Biochemist: What surface does the binder cover on this target, a tail assembly chaperone?

The target sequence is MPVMKKEIELDDGRKIWVRQASGMERLKITNIQGKAFRKMRHAGSPEDWTDEQNEEFALIVDEMGGGIESQISTWVPPCILDEDIDPNMLTFDELNTILQFVRGDDTEGSVPFQSSS

The starting binder is STVAEEAAELRGLLNDPDYRKLSPESRRLIRRAIRVFLSKLARGGIDDPRYLRQLRRFFRKLIRAGLGLEEIAKAVAFIQAYVDYVVLYPRQ

Backbone model:
């Protein structure tokens, strides 16, 4: 599955190019999430978790550094393709939009990212 | 219930009065997340409606919790972890 890129419009109207995380980069997030799920073994199958067990899972993910702040700080800067863009000057809404694409959550409007074409 | 029926129930949350009271940014985030997560489950071959019922519970609580954008984004990230595991687990 190819790494994709797309143009994202910032709140001020500027447009920037962003790539998805690579397969290896995405494995790091998957590993944190997998560890969090293993800590939930006592709860049985995830499709049957109670609300309390869902909250327990959320706390475990956050404890392990899988929460949104860590994902933004780790994953977003390397995926911004425009060198003039300082990630520290982007709004939270902009950063979250970029993160959703970086994680592969929103591929609409994207094209293959192949610097080697 | 079926996967199609549960998916419709999940999308129906976008008509919930508490969803409509959210900020434009929060509404966009939630709407996009629901669309993306349904797409990921479908691409992952998930045919058990219980997972969609869990997503509906997650989003219903989120919509009704009176949260700001940052807290909503944190919750969506945790729901994403759930979806990612579900999609990967049956195939791993």

Structural biologist: A mostly helical face, where the target's Phe37, Pro46, Trp49 and Phe57 form a hydrophobic patch, with acidic residues such as Glu47, Asp93 and Asp105 elsewhere along the interface. The binder meets it with helices 3, 4 and 5. All the structures and effects here are model predictions, untested by experiment.

Biochemist: What happens with aspartate in place of the binder's Ala77, in helix 5?

Structural biologist: That alanine rests against the target's Ile68. The substitution is predicted to be deleterious, and the variant has no reliable binding pose. A charge may be costly to bury beside isoleucine.

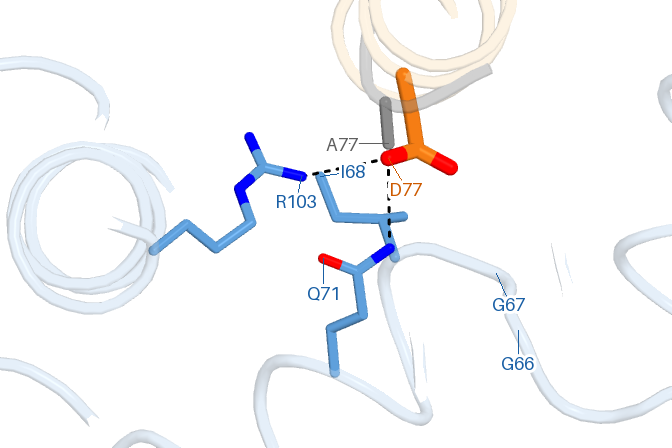
Aspartate in place of Ala77 near the target's Ile68 and Gln71, with the old side chain gray, the new one orange and target residues blue. Dashes in these pictures mark polar contacts in a single prediction; only those that persist from model to model count as bonds in the text.

Biochemist: And glutamine in place of Arg50, in helix 4?

Structural biologist: The arginine forms salt bridges with the target's Glu47 and Asp48. Predicted affinity falls. The binder's placement becomes uncertain, plausibly because a neutral amide cannot balance those acids.

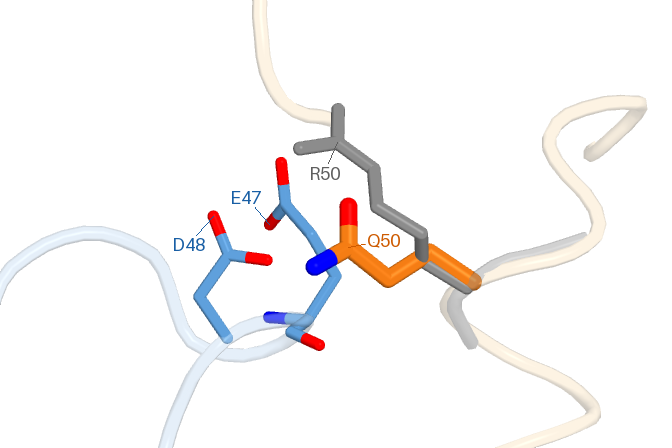
Glutamine in place of Arg50, overlaid on the parent's pose beside the target's Glu47 and Asp48.

Biochemist: What about tryptophan in place of Leu88, late in helix 5?

Structural biologist: The leucine only grazes the target's Thr30. This variant is expected to be a much stronger binder and becomes the parent, meaning the design that subsequent variants are built on and compared with. The indole lies against the target's Phe37 and Arg38, probably covering surface that leucine cannot reach. The binder's Asp84 also gains a hydrogen bond to the target's Gln33, although the binder's Gln54 loses contacts.

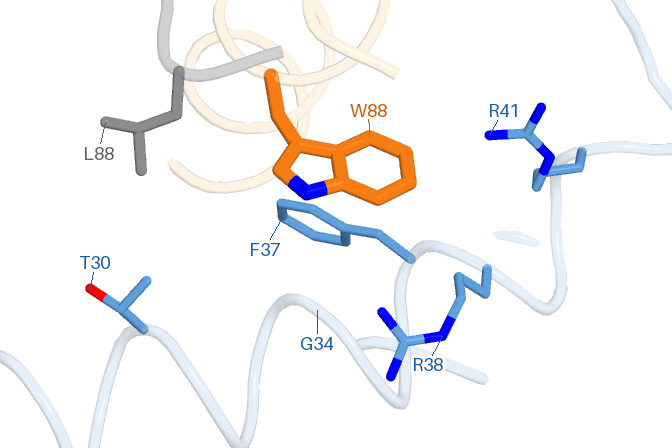
Tryptophan in place of Leu88, with the target's Thr30, Phe37 and Arg38.

Biochemist: How does tyrosine do in place of nearby Val86?

Structural biologist: The valine touches the target's Pro46. Predicted affinity falls sharply. Tyrosine keeps that contact and hydrogen-bonds to the target's Glu47, but the binder's Tyr51 loses its packing on Pro46 and Asp84 its new hydrogen bond. The bulky ring may displace its neighbors.

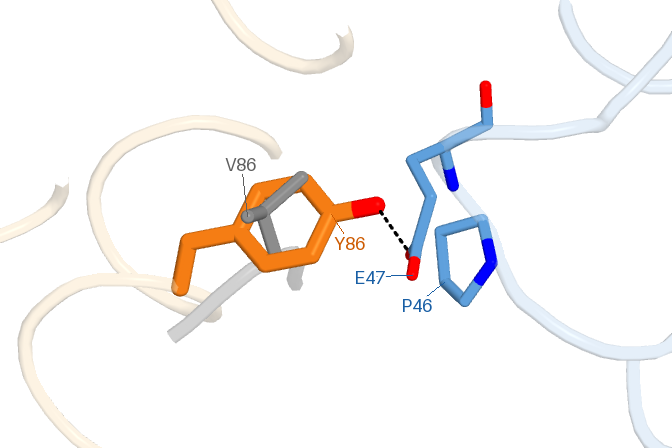
Tyrosine in place of Val86, with the target's Pro46 and Glu47.

Biochemist: Back at Ala77, what does asparagine do?

Structural biologist: In this parent the alanine has no consistent partner. Asparagine is predicted to be beneficial, so the variant becomes the parent. It packs against the target's Ile68 and hydrogen-bonds to Gln71 and the Gly66 backbone. Unlike the similarly sized aspartate, it is uncharged and can donate hydrogen bonds, which likely explains the contrast.

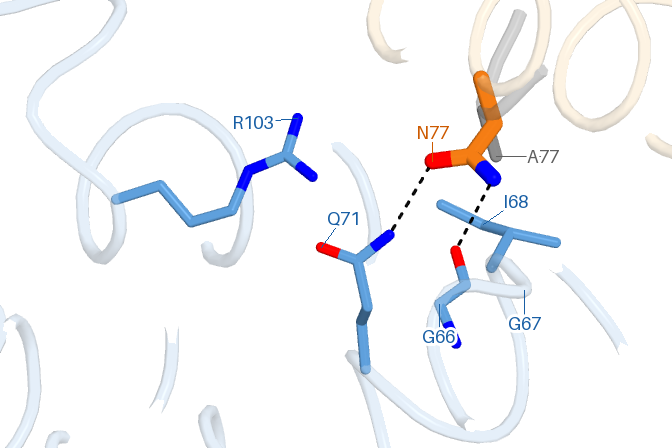
Asparagine in place of Ala77, with the target's Gly66, Ile68 and Gln71.

Biochemist: Suppose tyrosine goes in place of Glu70, early in helix 5.

Structural biologist: The glutamate leans on the target's Phe92. A much weaker binder is expected. Tyrosine still touches Phe92 and adds packing and a hydrogen bond with the target's Glu69, so the contacts do not explain the drop.

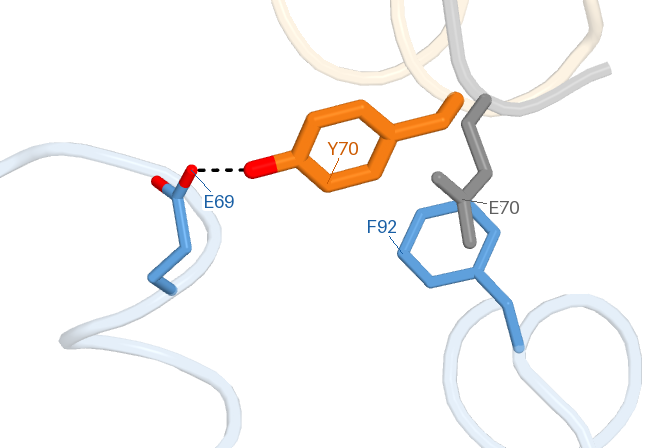
Tyrosine in place of Glu70, with the target's Glu69 and Phe92.

Biochemist: And tryptophan in place of Gln54, in helix 4?

Structural biologist: The glutamine now just brushes the target's Glu47, Trp49 and Asn54. The substitution is predicted to be strongly deleterious. No dependable pose emerges, perhaps because there is too little room for an indole.

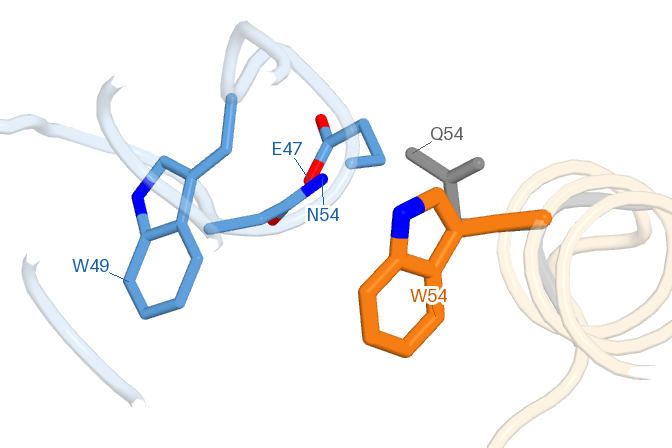
Tryptophan in place of Gln54, overlaid on the parent's pose near the target's Glu47, Trp49 and Asn54.

Biochemist: What if isoleucine in place of Leu29, phenylalanine in place of Tyr51 and glutamate in place of Tyr85 come together?

Structural biologist: Leu29, in helix 3, hardly reaches the target's Asn96. Tyr51, in helix 4, lies against the target's Pro46 and hydrogen-bonds to Glu47. Tyr85, in helix 5, nestles among the target's Phe37, Met40, Pro46, Trp49 and Phe57. Predicted affinity falls steeply, and the pose is unresolved. A charge in that hydrophobic patch is the obvious suspect, but the substitutions cannot be judged separately.

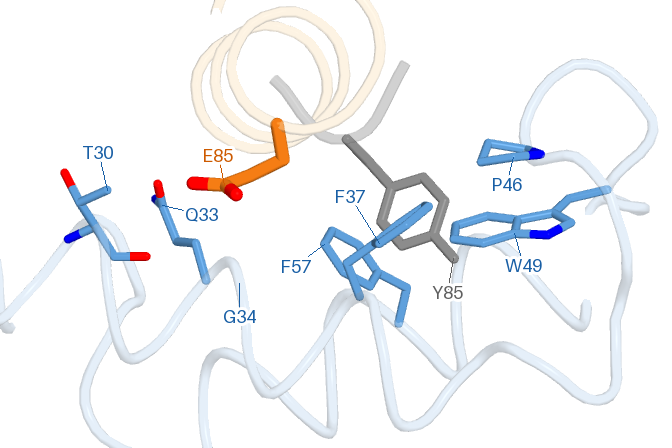
Glutamate in place of Tyr85, with the target's Phe37, Pro46, Trp49 and Phe57.

Biochemist: What about phenylalanine in place of Tyr82, in helix 5?

Structural biologist: The tyrosine packs against the target's Pro46 and Trp49 and hydrogen-bonds to the Pro46 backbone. The variant is expected to bind far more weakly. The ring packing survives but the hydrogen bond goes, suggesting that the hydroxyl helps anchor the helix. Farther away, the binder's Arg32 loses its salt bridge to the target's Asp106.

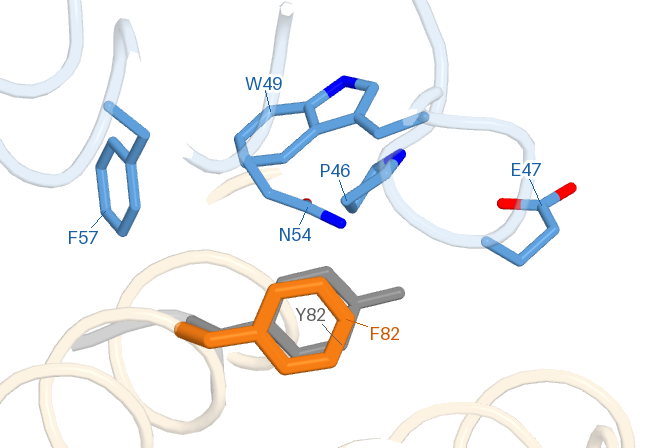
Phenylalanine in place of Tyr82, with the target's Pro46 and Trp49.

Biochemist: And aspartate in place of the binder's Tyr51?

Structural biologist: That ring covers the target's Pro46 and Glu47, hydrogen-bonding to the latter. The change is predicted to be highly deleterious, leaving no trustworthy pose. Aspartate probably gives up the packing while setting one acid against another.

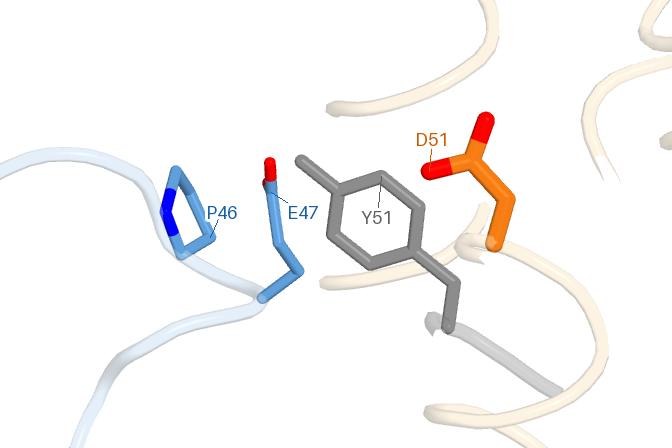
Aspartate in place of Tyr51, with the target's Pro46 and Glu47.

Biochemist: Over in helix 3, how does leucine fare in place of Arg35?

Structural biologist: The arginine pairs with the target's Asp106. There is a large fall in predicted affinity. Leucine finds no lasting partner, and the binder's Arg32 also lets go of Asp106. Arginine's long, charged side chain may be what holds this acidic loop.

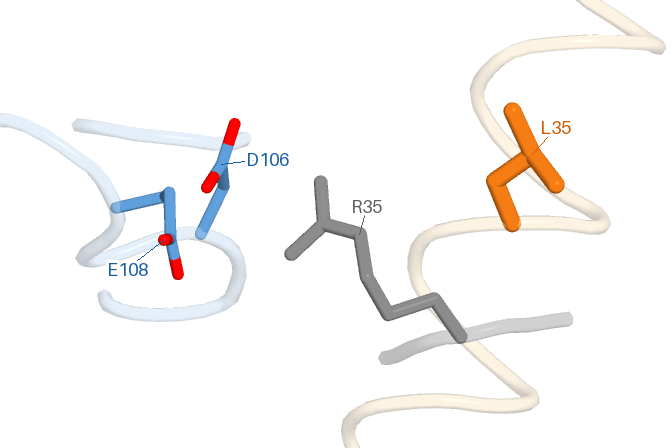
Leucine in place of Arg35, with the target's Asp106 and Glu108.

Biochemist: What does arginine do in place of Gln80, in helix 5?

Structural biologist: The glutamine hydrogen-bonds to the target's Arg103. The result is expected to be a much weaker binder. Arginine gains a salt bridge to the target's Asp105 but presses against the like-charged Arg103. In this parent, the repulsion and lost hydrogen bond may outweigh the gain.

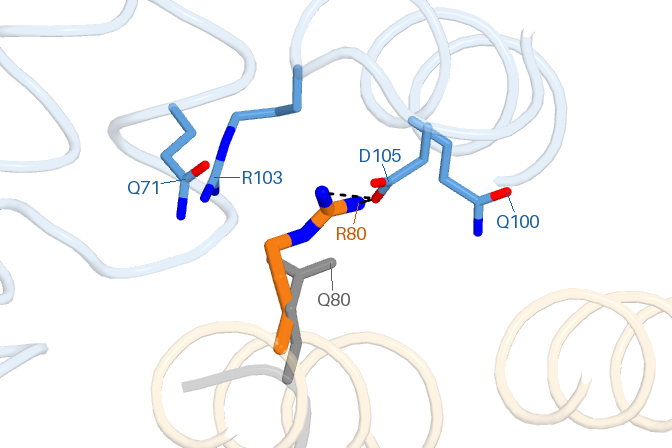
Arginine in place of Gln80, with the target's Arg103 and Asp105.

Biochemist: And aspartate in place of the binder's Leu69, early in helix 5?

Structural biologist: The leucine sits against the target's Phe92 and Asp93. The substitution is predicted to be neutral, and the parent stays. Aspartate makes no persistent contact, so the leucine's packing seems to contribute little.

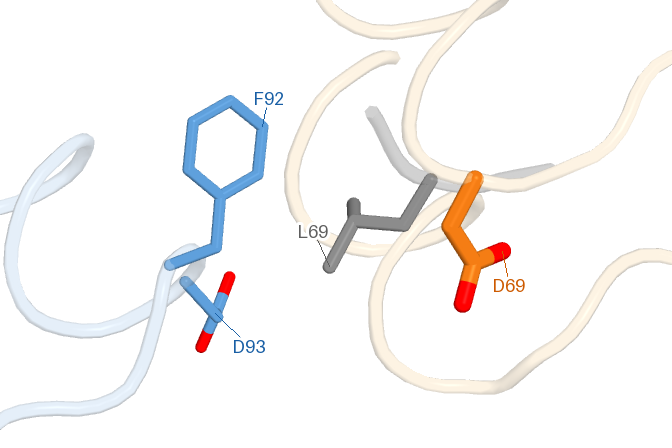
Aspartate in place of Leu69, with the target's Phe92 and Asp93.

Biochemist: How about combining lysine in place of Arg35, asparagine in place of Lys74 and methionine in place of Ala81?

Structural biologist: Arg35 bridges to the target's Asp106. In helix 5, Lys74 pairs with the target's Glu69, and Ala81 fits against the target's Phe57 and Val61. Predicted affinity falls a long way. Lys35 has no stable partner, Asn74 trades its salt bridge for packing and a backbone hydrogen bond at the target's Ile68, and Met81 additionally reaches the target's Gln33. The lost charge pairs may be responsible, though no single substitution can be blamed.

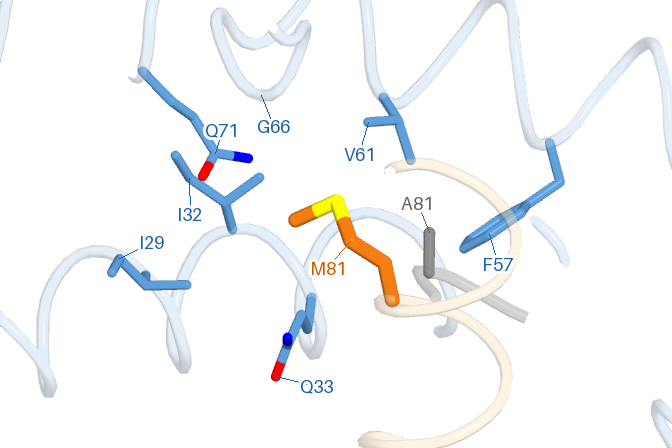
Methionine in place of Ala81, with the target's Gln33, Phe57 and Val61.

Biochemist: What happens with arginine in place of Tyr82?

Structural biologist: Here again the tyrosine lies on the target's Pro46 and Trp49, bonded to the Pro46 backbone. Arginine is predicted to be severely deleterious, with no convincing pose. Taken with the phenylalanine variant, this suggests the site needs both ring and hydroxyl.

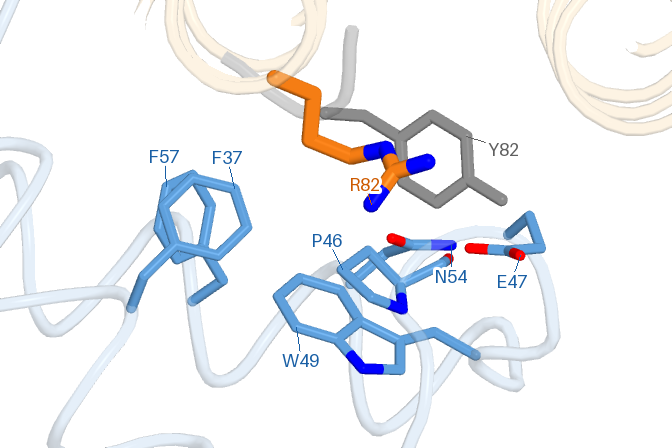
Arginine in place of Tyr82, with the target's Pro46, Trp49 and Phe57.

Biochemist: And histidine in place of Arg32, histidine in place of Phe78 and arginine in place of Gln80, all together?

Structural biologist: Arg32, in helix 3, pairs with the target's Asp106. In helix 5, Phe78 contacts the target's Asn54, Phe57 and Ala58, and Gln80 bonds to the target's Arg103. Predicted affinity rises, and all three are kept. His32 packs against the target's Gln100 and Asp105, His78 hydrogen-bonds to the target's Asp62, and Arg80 again bridges to Asp105 beside Arg103. The binder's Arg35 and Lys40 lose their salt bridges, while helix 1 picks up the target's Phe113 and Ser115. Since Arg80 alone is predicted to be strongly deleterious, the gain presumably depends on one or both histidines, but neither is isolated.

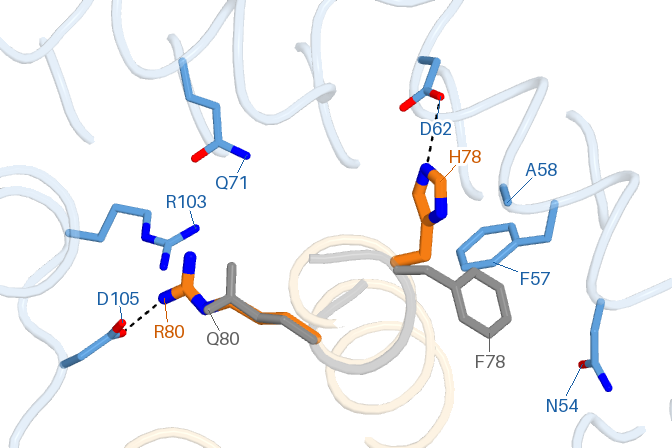
Histidine in place of Phe78 and arginine in place of Gln80, with the target's Ala58, Asp62, Arg103 and Asp105.

Biochemist: Which design is best overall?

Structural biologist: That one, carrying His32, Asn77, His78, Arg80 and Trp88. It has a confidently modelled interface and is expected to be a much stronger binder than the starting design.

Its sequence is STVAEEAAELRGLLNDPDYRKLSPESRRLIRHAIRVFLSKLARGGIDDPRYLRQLRRFFRKLIRAGLGLEEIAKAVNHIRAYVDYVVWYPRQ

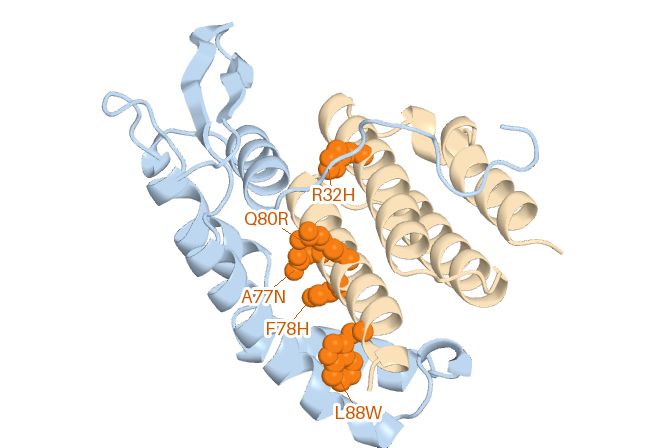
The final complex, with the target pale blue, the binder pale orange and side chains that differ from the start as orange spheres.

Biochemist: So what does this target want from a binder?

Structural biologist: The predictions favor aromatic side chains on its hydrophobic patch: the binder's Trp88 against Phe37 and Arg38, Tyr82 with its hydroxyl at the Pro46 backbone, Tyr51 over Pro46 and Glu47, and probably Tyr85 in the middle. They favor a neutral amide at binder position 77, arginine at 50 facing the target's Glu47, and arginine at 35, which in the final design bonds to the backbone of the target's Thr107 and Gly109. His32, His78 and Arg80 are supported only as a set, while position 69 tolerates losing its packing.

They argue against aspartate at binder positions 51 and 77, large rings at 54, 70 and 86, phenylalanine or arginine at 82, and arginine at 80 on its own. Extra contacts alone do not guarantee higher predicted affinity.